The target was an isochorismatase-like domain-containing protein from Actinomycetes.

Target sequence: MSANPVLAGLDGSGALLVVDVQRSFGDPAYLAGYGLDDAASDALVTAIDTIAALVEVARNAELPVVWIELASDPQQPWGSSNWLHGGDPTVMSADEPCIVGTPGADWYGVTPLPGDTRVAKKHYSGFHQTDLDARLREEGIDWVIVAGLTTECCVAATATDAMQNGFPVLIATDATAAYDVRIHTNALEQLALSVARLTTTSELAEALQSTRTESERESTHA

Starting nanobody, numbered sequentially along the chain: QVQLVESGGGLVQPGGSLRLSCAASGFIFIVHAMNWVRQPPGKGLEWVSGISPMGRRIVYADSVEGRFTIIRDNDKKMVYLQMTSLKTEDTAVYYCAKDTGSGGRPFKGNYDHEGQGTQVTVSS

The two are predicted to dock like this:
């Protein structure tokens, strides 16, 4: 019996969901007004680098990588979000992140490969009003790893919806970040209560390598 | 079994240059931040430099910034420290160190060294 606790109880095939690793959320030039202190800035840069490493781990383990991207559309305003931020509920601000066709929507620090599944969203969760659930089921995915930006917002919303849709969820805590380290920690604590199993990128990499080595050994003796 | 094998040390004059190497094995190199630390004669370990898994974050101690360059090669599982403008104060045993993988800050004490290190002696 495998004793690796990271993947314990997971059957079938997994996928890596990479959420919103785009210039609007990760490029310091877009975040000057957000008030990140040194610790948060360091954590963000480090997390994006770690996400890139986790993508390489997923590829080496033959896990599909699914890219979730915010694609803000001026023709489809998000009234409740516009209201929350003090704006006109019917008009998208020029400061809206990831407006389609602008540099702010570009990937940052990571790059999808041709053939990777890509899912565009207009809200926080990658599942909300998208085909993500159907795409995962069509690809035979049974469980997911969620990484990306930000921990308390789109990552948390996506992880929560994945769990509610019946997917076991892993989160690599070092492959996500928020703009405040305390907010990041608090979000992870909440997710660990009822949504996801927390791990680290290095623990996950070890677990995925062990599973692959065991599979190769069994095939040799079969 | 984690193995870190340092090499490239030697005796140099002040103002000289050296390139240290660290060969890594026994762990998944690409997901670990790597560090150089040093132990001067009769002193404790002091941190020198760190590099994130894919190289986007590089940090140096104030005492070496501008003189030392940390480099990693993920395909070869190697870490290097290019040292220039060496001073007698740089005399130490140099170790490379792997982050702990705990998810903590990898350049703030969350690292371990495993190897024997390589001696750098800067002397006239």
């Amino acid at each position: 019996m495998s004793a690796n606790p990271v993947l314990a109880g997971l059957d079938g095939s997994g996928a890596l969901l990479v959420v919103d690793v785009q210039r609007s959320f990760g490029d310091p030039a877009y975040l000057a007004g957000y008030g990140l202190d040194d610790a948060a800035s360091d954590a963000l840069v480090t997390a994006i680098d770690t996400i890139a490493a986790l993508v390489e781990v997923a590829r080496n383990a033959e896990l599909p990588v699914v890219w979730i991207e915010l694609a803000s559309d001026p023709q489809q305003p998000w009234g409740s979000s516009n209201w929350l931020h003090g704006g006109d509920p019917t008009v998208m601000s020029a400061d809206e992140p990831c407006i389609v066709g602008t540099p702010g929507a570009d990937w940052y620090g990571v790059t999808p490969l041709p053939g990777d599944t890509r899912v565009a969203k207009k809200h926080y969760s990658g599942f909300h009003q998208t085909d993500l659930d159907a795409r995962l089921r069509e690809e035979g995915i049974d469980w997911v790893i969620v990484a990306g930006l930000t921990t308390e917002c789109c990552v948390a919303a996506t992880a929560t919806d994945a769990m509610q849709n019946g997917f076991p969820v892993l989160i690599a805590t070092d492959a996500t970040a928020a703009y405040d380290v305390r907010i990041h920690t608090n979000a992870l604590e909440q997710l660990a209560l009822s949504v996801a199993r927390l791990t680290t990128t290095s623990e996950l990499a070890e677990a995925l390598q062990s599973t692959r080595t065991e599979s190769e050994r069994e095939s040799t003796h079969a | 079994q984690v193995q870190l094998v340092e090499s490239g040390g030697g005796l140099v004059q002040p103002g000289g240059s050296l390139r240290l190497s660290c060969a890594a094995s026994g762990f998944i190199f690409i997901v670990h931040a790597m560090n150089w630390v040093r132990q001067p004669p009769g002193k404790g370990l002091e941190w020198v430099s760190g590099i994130s898994p894919m190289g986007r974050r590089i940090v140096y101690a104030d005492s070496v910034e501008g003189r030392f360059t940390i480099i990693r090669d993920n395909d070869k599982k190697m870490v290097y420290l290019q040292m220039t403008s060496l001073k007698t104060e740089d005399t130490a045993v140099y170790y490379c160190a792997k982050d702990t993988g705990s998810g903590g800050r990898p350049f703030k004490g969350n690292y371990d060294h495993e190897g024997q290190g390589t001696q750098v002696t800067v002397s006239s």

None of these binders was made or assayed; all structures and binding effects are predictions.

The first variant carried Gly55→Lys in the binder's CDR2 loop, and its computed affinity declined relative to the starting design. The Gly55 backbone had hydrogen-bonded to target Asp49, whereas the variant could not be placed reliably. The loop may need glycine's small size or flexibility here.

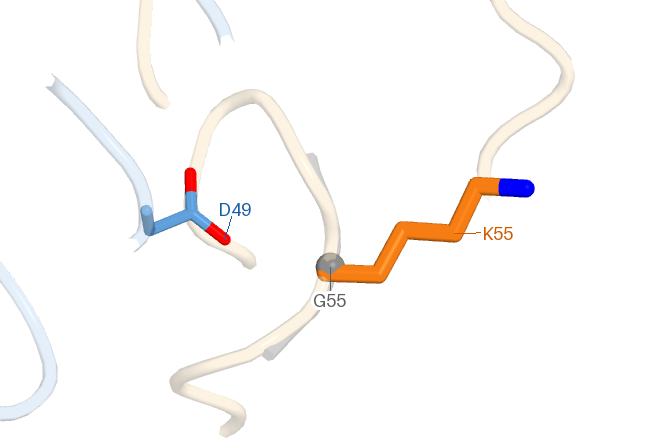
Gly55→Lys beside target Asp49, with the old residue gray, the new one orange and the target blue. Dashes in these pictures mark polar contacts in a single prediction; some don't hold up in repeat predictions, and the text doesn't count them.

Ser52→Leu with Met54→Asp left the nanobody a far weaker predicted binder. Both original residues had hydrogen-bonded to target Asp49, and Met54 had also covered target Ala52 and Ala53. No dependable binding mode emerged, perhaps because leucine crowded Asp49 or the new carboxylate repelled it.

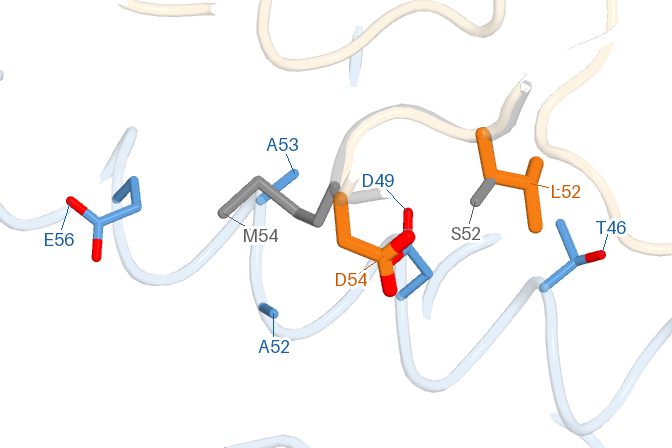
Ser52→Leu and Met54→Asp superimposed on the earlier pose, near target Asp49, Ala52 and Ala53.

Arg56→Leu, combined with Gly101→Pro, Ser102→Thr and Arg105→Ala in CDR3, had the advantage in predicted binding and became the current lead. Leu56 kept the backbone hydrogen bond to target Asp49 and exchanged contacts with target Tyr108 for nonpolar packing against Ile48. Pro101 lost glycine's backbone bonds to target Thr200 and Ser202, while binder positions 102 and 105 lost only marginal contacts. The leucine packing plausibly helped, although no mutation was isolated.

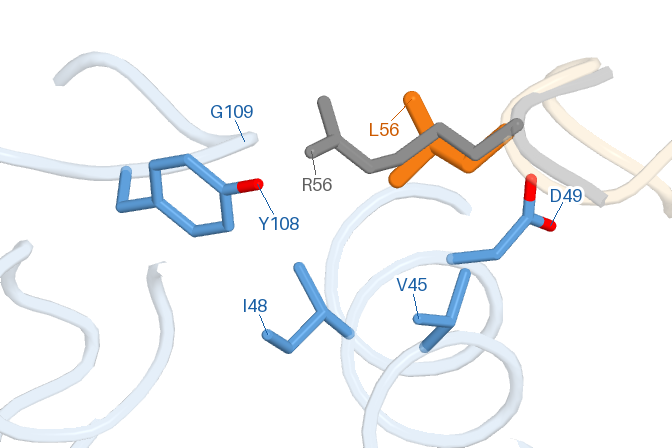
Arg56→Leu among target Ile48, Asp49 and Tyr108.

With His32→Tyr in CDR1 and Ser52→Ala added, modelled affinity increased, and both were carried forward. Tyr32 only grazed target Ser202, as histidine had, and Glu206. Binder Ala52 still rested against target Asp49 without serine's hydrogen bond. That bond appeared dispensable, but the contacts did not explain the gain.

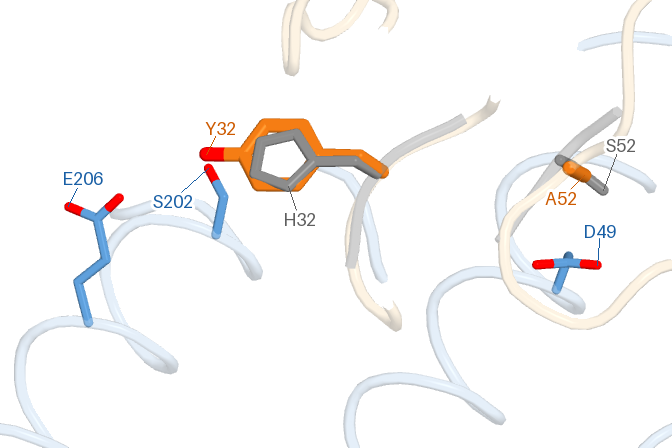
Ser52→Ala and His32→Tyr with target Asp49, Ser202 and Glu206.

In silico, the affinity of the Val31→Thr, Met54→Phe variant fell below that of the current lead. Val31 had lain against target Thr201, Ser202 and Ala205; the more polar threonine retained only Ser202. Phe54 kept the backbone bond to target Asp49 but no longer packed against it, and binder Arg57 lost its packing with target Asp42 and Val45. Either mutation could have loosened the fit.

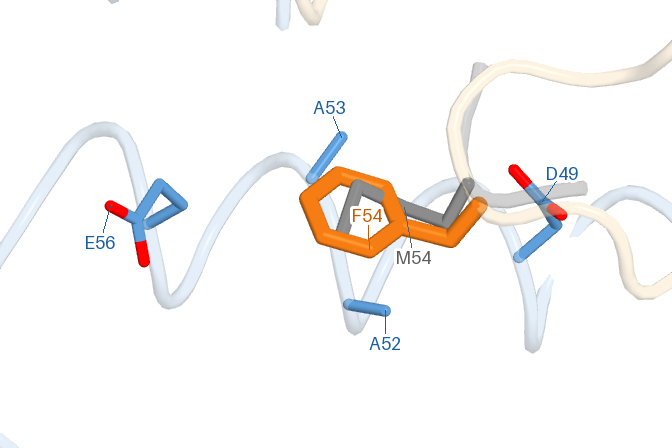
Met54→Phe beside target Asp49, Ala52, Ala53 and Glu56.

Ile28→Asp in CDR1 and Pro106→Leu in CDR3 produced a much weaker binder in the model. Ile28 had spanned Ala205, Glu206 and Gln209 on a target helix, whereas aspartate scarcely reached Ala205. Binder position 106 brushed target Thr46 with either residue. Lost hydrophobic packing and a negative charge near Glu206 therefore seemed the likelier causes.

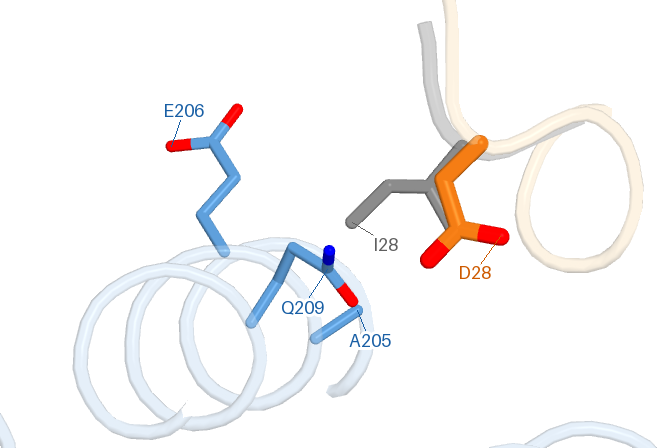
Ile28→Asp opposite target Ala205, Glu206 and Gln209.

Set against the current lead, Pro53→Met came out ahead in predicted binding and was retained. Proline had only skimmed target Asp49 and Ala53. Met53 formed a backbone hydrogen bond to Asp49 and settled against target Thr50 and Ala53. Because proline lacks an amide hydrogen, the mutation probably supplied both a donor and a longer nonpolar side chain.

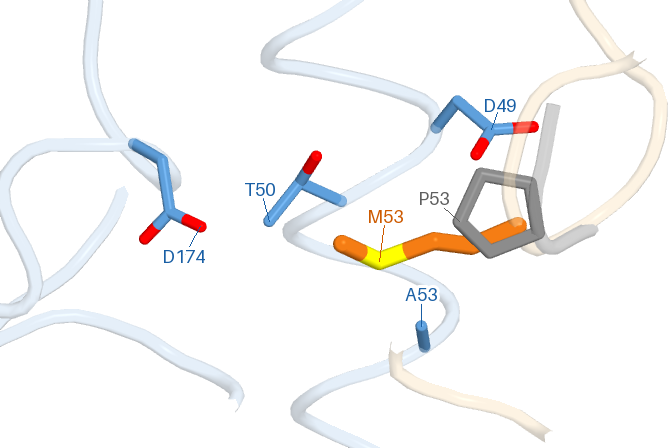
Pro53→Met with target Asp49, Thr50 and Ala53.

With Met54→Gln and Gly104→His on the binder, computed affinity decreased. Gln54 preserved methionine's contacts, while His104, unlike glycine, reached target Ala43 and hydrogen-bonded to target His184. The contacts alone did not account for the decline, though a polar amide may suit target Ala52 and Ala53 less well than methionine.

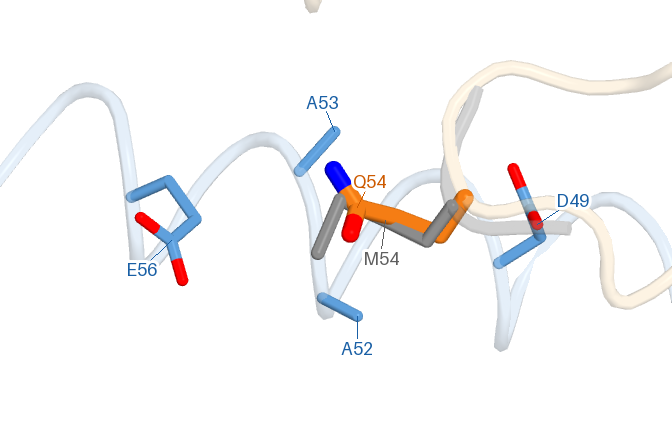
Met54→Gln beside target Asp49, Ala52 and Ala53.

The predicted affinity of a variant combining Met54→Arg, Gly55→His, Leu56→Tyr and Pro101→Arg dropped sharply. In the current lead, residues 54 to 56 all made backbone hydrogen bonds to target Asp49, while Pro101 had no stable partner. The variant adopted no convincing orientation, possibly because bulkier side chains disrupted that stretch of CDR2.

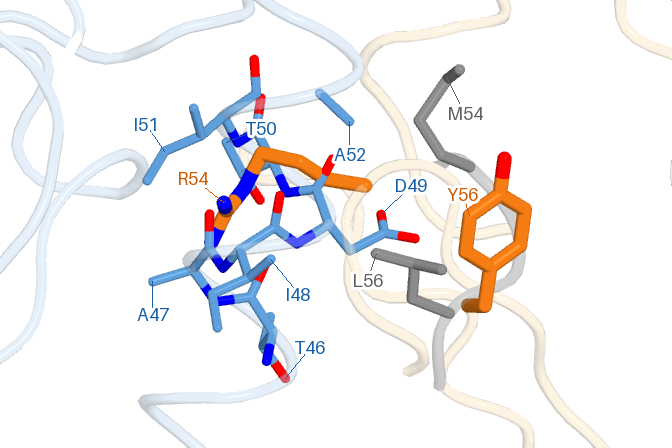
Met54→Arg and Leu56→Tyr overlaid on the earlier pose, along target Thr46 to Ala52.

Ile28→Met, Ile30→Tyr, Tyr32→Phe and Leu56→Tyr together left a weaker predicted binder. Tyr30 kept isoleucine's contact with target Glu56, reached Val57 and hydrogen-bonded to Asn60; Tyr56 added a bond to the backbone of target Gly109. Phe32 still met target Ser202. However, Met28 lost target Glu206, and binder Val31 lost target Thr201. The new hydrogen bonds, which must compete with water, may not have repaid the lost CDR1 packing.

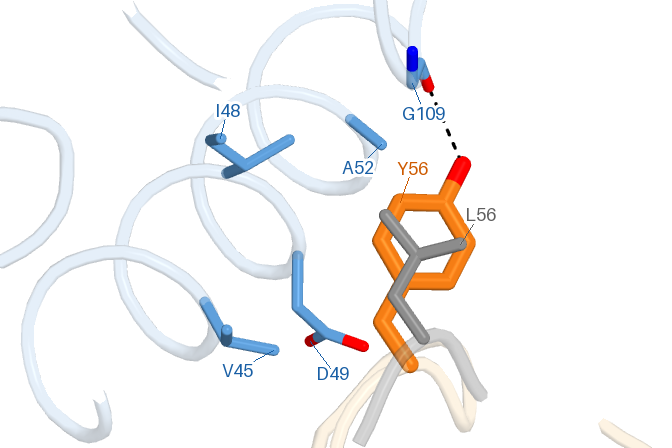
Leu56→Tyr among target Ile48, Asp49, Ala52 and Gly109.

Between Met53→Val and the current lead, modelled binding heavily favored the lead. Valine retained the backbone bond to target Asp49 and contact with Ala53, but lost Thr50. Binder Val31, Tyr32 and Ala52 also lost packing, although Thr102 and Gly103 gained contacts. The backbone donor was apparently insufficient, and a short, branched side chain may have changed how the binder sat.

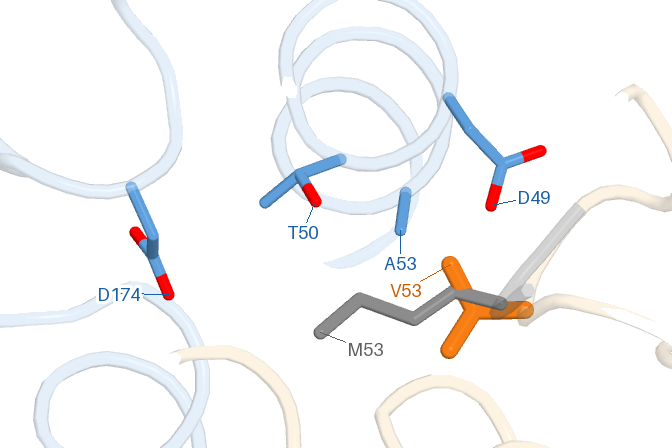
Met53→Val with target Asp49, Thr50 and Ala53.

With Tyr32→Asn, predicted affinity roughly matched that of the current lead, which was kept. Asparagine gave up tyrosine's contact with target Ser202, while binder Pro106 gained packing against target Thr46. The aromatic ring seemed to contribute little, or its loss was offset.

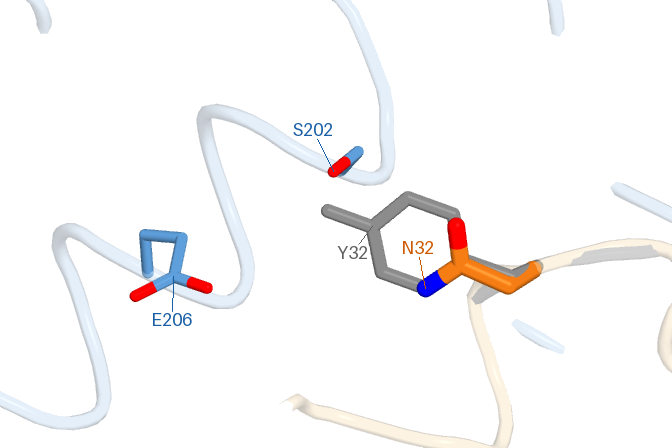
Tyr32→Asn near target Ser202 and Glu206.

In silico, the Ile28→Leu, Arg57→Ser variant's affinity declined steeply. Leu28 held target Ala205 but lost Glu206 and Gln209, suggesting that side-chain shape mattered as well as hydrophobicity. Arg57 had formed a salt bridge with target Asp42, packed against Val45 and hydrogen-bonded to Thr46; serine made only glancing contacts. The two losses could not be separated.

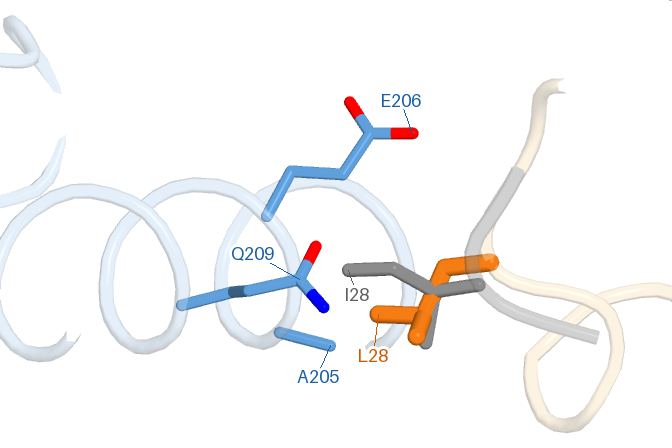
Ile28→Leu opposite target Ala205, Glu206 and Gln209.

Arg57→Leu left the nanobody about as good a predicted binder, and the lead was unchanged. Leucine lost the salt bridge to target Asp42 and the hydrogen bond to Thr46 but still lay against Val45. Nonpolar packing thus appeared to matter more here than charge, consistent with the modest value of many surface salt bridges.

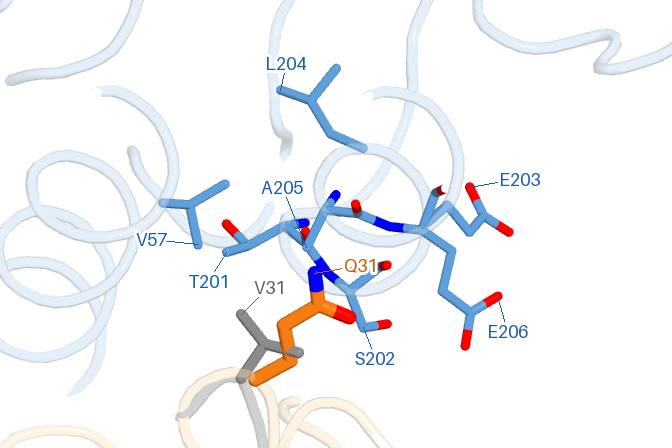
Val31→Gln, from the variant described next, overlaid on the earlier pose near target Thr201, Ser202 and Ala205.

Val31→Gln with Arg57→Tyr was at a large disadvantage to the current lead in computed binding. No reliable complex remained to compare with valine's contacts at target Thr201, Ser202 and Ala205, or arginine's at Asp42, Val45 and Thr46. Glutamine may have been too long and polar, or tyrosine too bulky for a site that had accepted leucine.

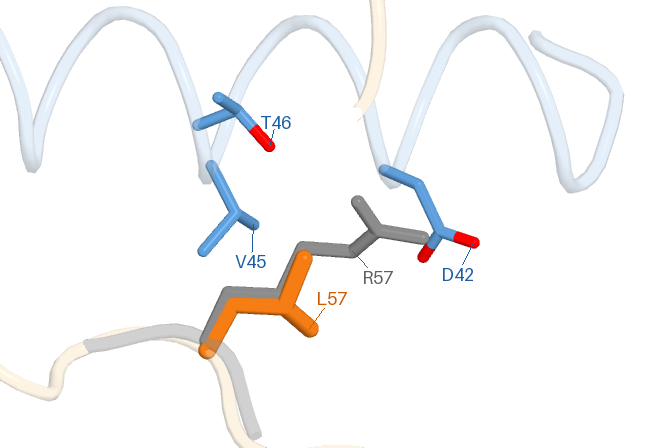
Arg57→Leu, from the preceding variant, beside target Asp42, Val45 and Thr46.

With Tyr32→Asn, Ala52→His, Met54→Arg and Pro101→Asn on the binder, expected affinity decreased greatly, and its placement became uncertain. Tyr32→Asn alone had been tolerated, and Pro101 had no lasting contact. Suspicion therefore fell on histidine crowding target Asp49, or arginine bringing charge to the target alanines that Met54 had covered.

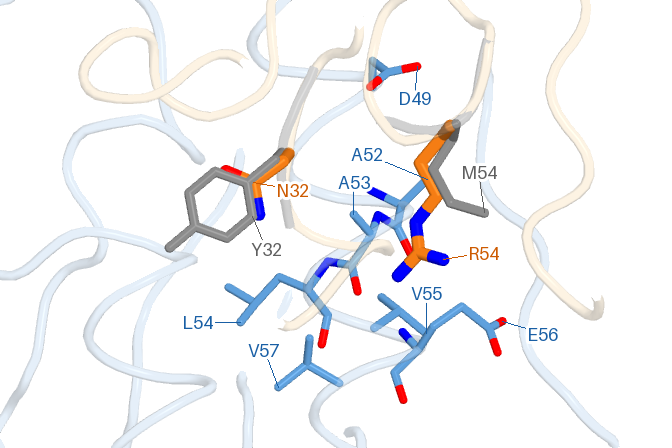
Met54→Arg and Tyr32→Asn superimposed on the earlier pose, with target Asp49, Ala52, Ala53 and Glu56.

The modelled affinity of the Ala52→Gly, Met53→Gly, Arg57→Lys, Pro101→Thr variant fell far below that of the current lead. Lys57 preserved the salt bridge to target Asp42, and binder position 101 remained disengaged. Gly53 kept its backbone bond but lost target Thr50 and Ala53, while Gly52 and Met54 no longer packed against target Asp49. Adjacent glycines probably removed useful surface and made CDR2 too flexible.

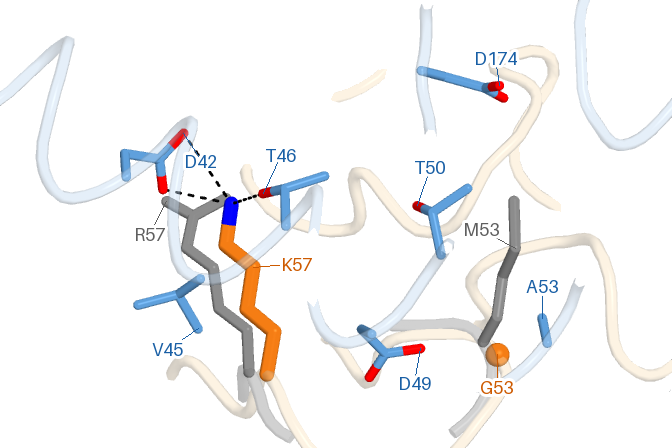
Arg57→Lys and Met53→Gly with target Asp42, Val45, Asp49, Thr50 and Ala53.

The best design overall carried His32→Tyr, Ser52→Ala, Pro53→Met, Arg56→Leu, Gly101→Pro, Ser102→Thr and Arg105→Ala. It was predicted to bind far better than the starting nanobody, through a confidently modelled interface.

Final sequence: QVQLVESGGGLVQPGGSLRLSCAASGFIFIVYAMNWVRQPPGKGLEWVSGIAMMGLRIVYADSVEGRFTIIRDNDKKMVYLQMTSLKTEDTAVYYCAKDTPTGGAPFKGNYDHEGQGTQVTVSS

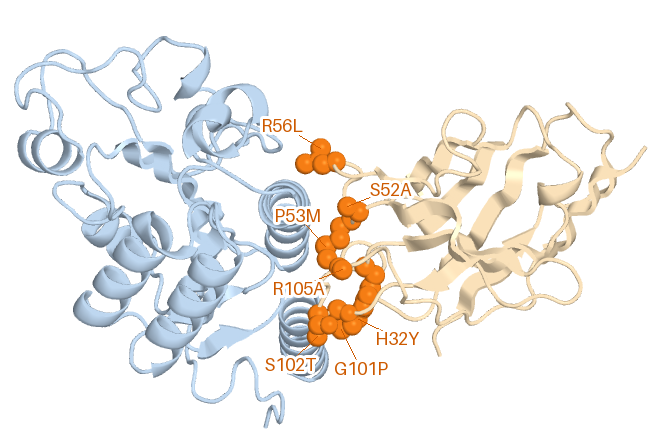
The final complex, with the target pale blue, the binder pale orange and the mutated side chains as orange spheres.

The predictions favored a binder whose backbone at positions 53 to 56 hydrogen-bonded to target Asp49, surrounded by nonpolar packing. In CDR2, this meant a small alanine at 52, methionines at 53 and 54 over target Thr50, Ala52 and Ala53, glycine at 55, and leucine at 56 against target Ile48. Binder position 57 accepted arginine or leucine, both of which reached target Val45. In CDR1, the branched, hydrophobic Ile28 and Val31 were preferred against the target helix spanning Thr201 to Gln209. Binder position 32 was more permissive, and CDR3 contributed little direct contact. The predictions disfavored variants with polar or charged residues at 28, 31 or 54, bulk at 52 or 55, or a short side chain at 53, although much of that evidence came from combined mutations.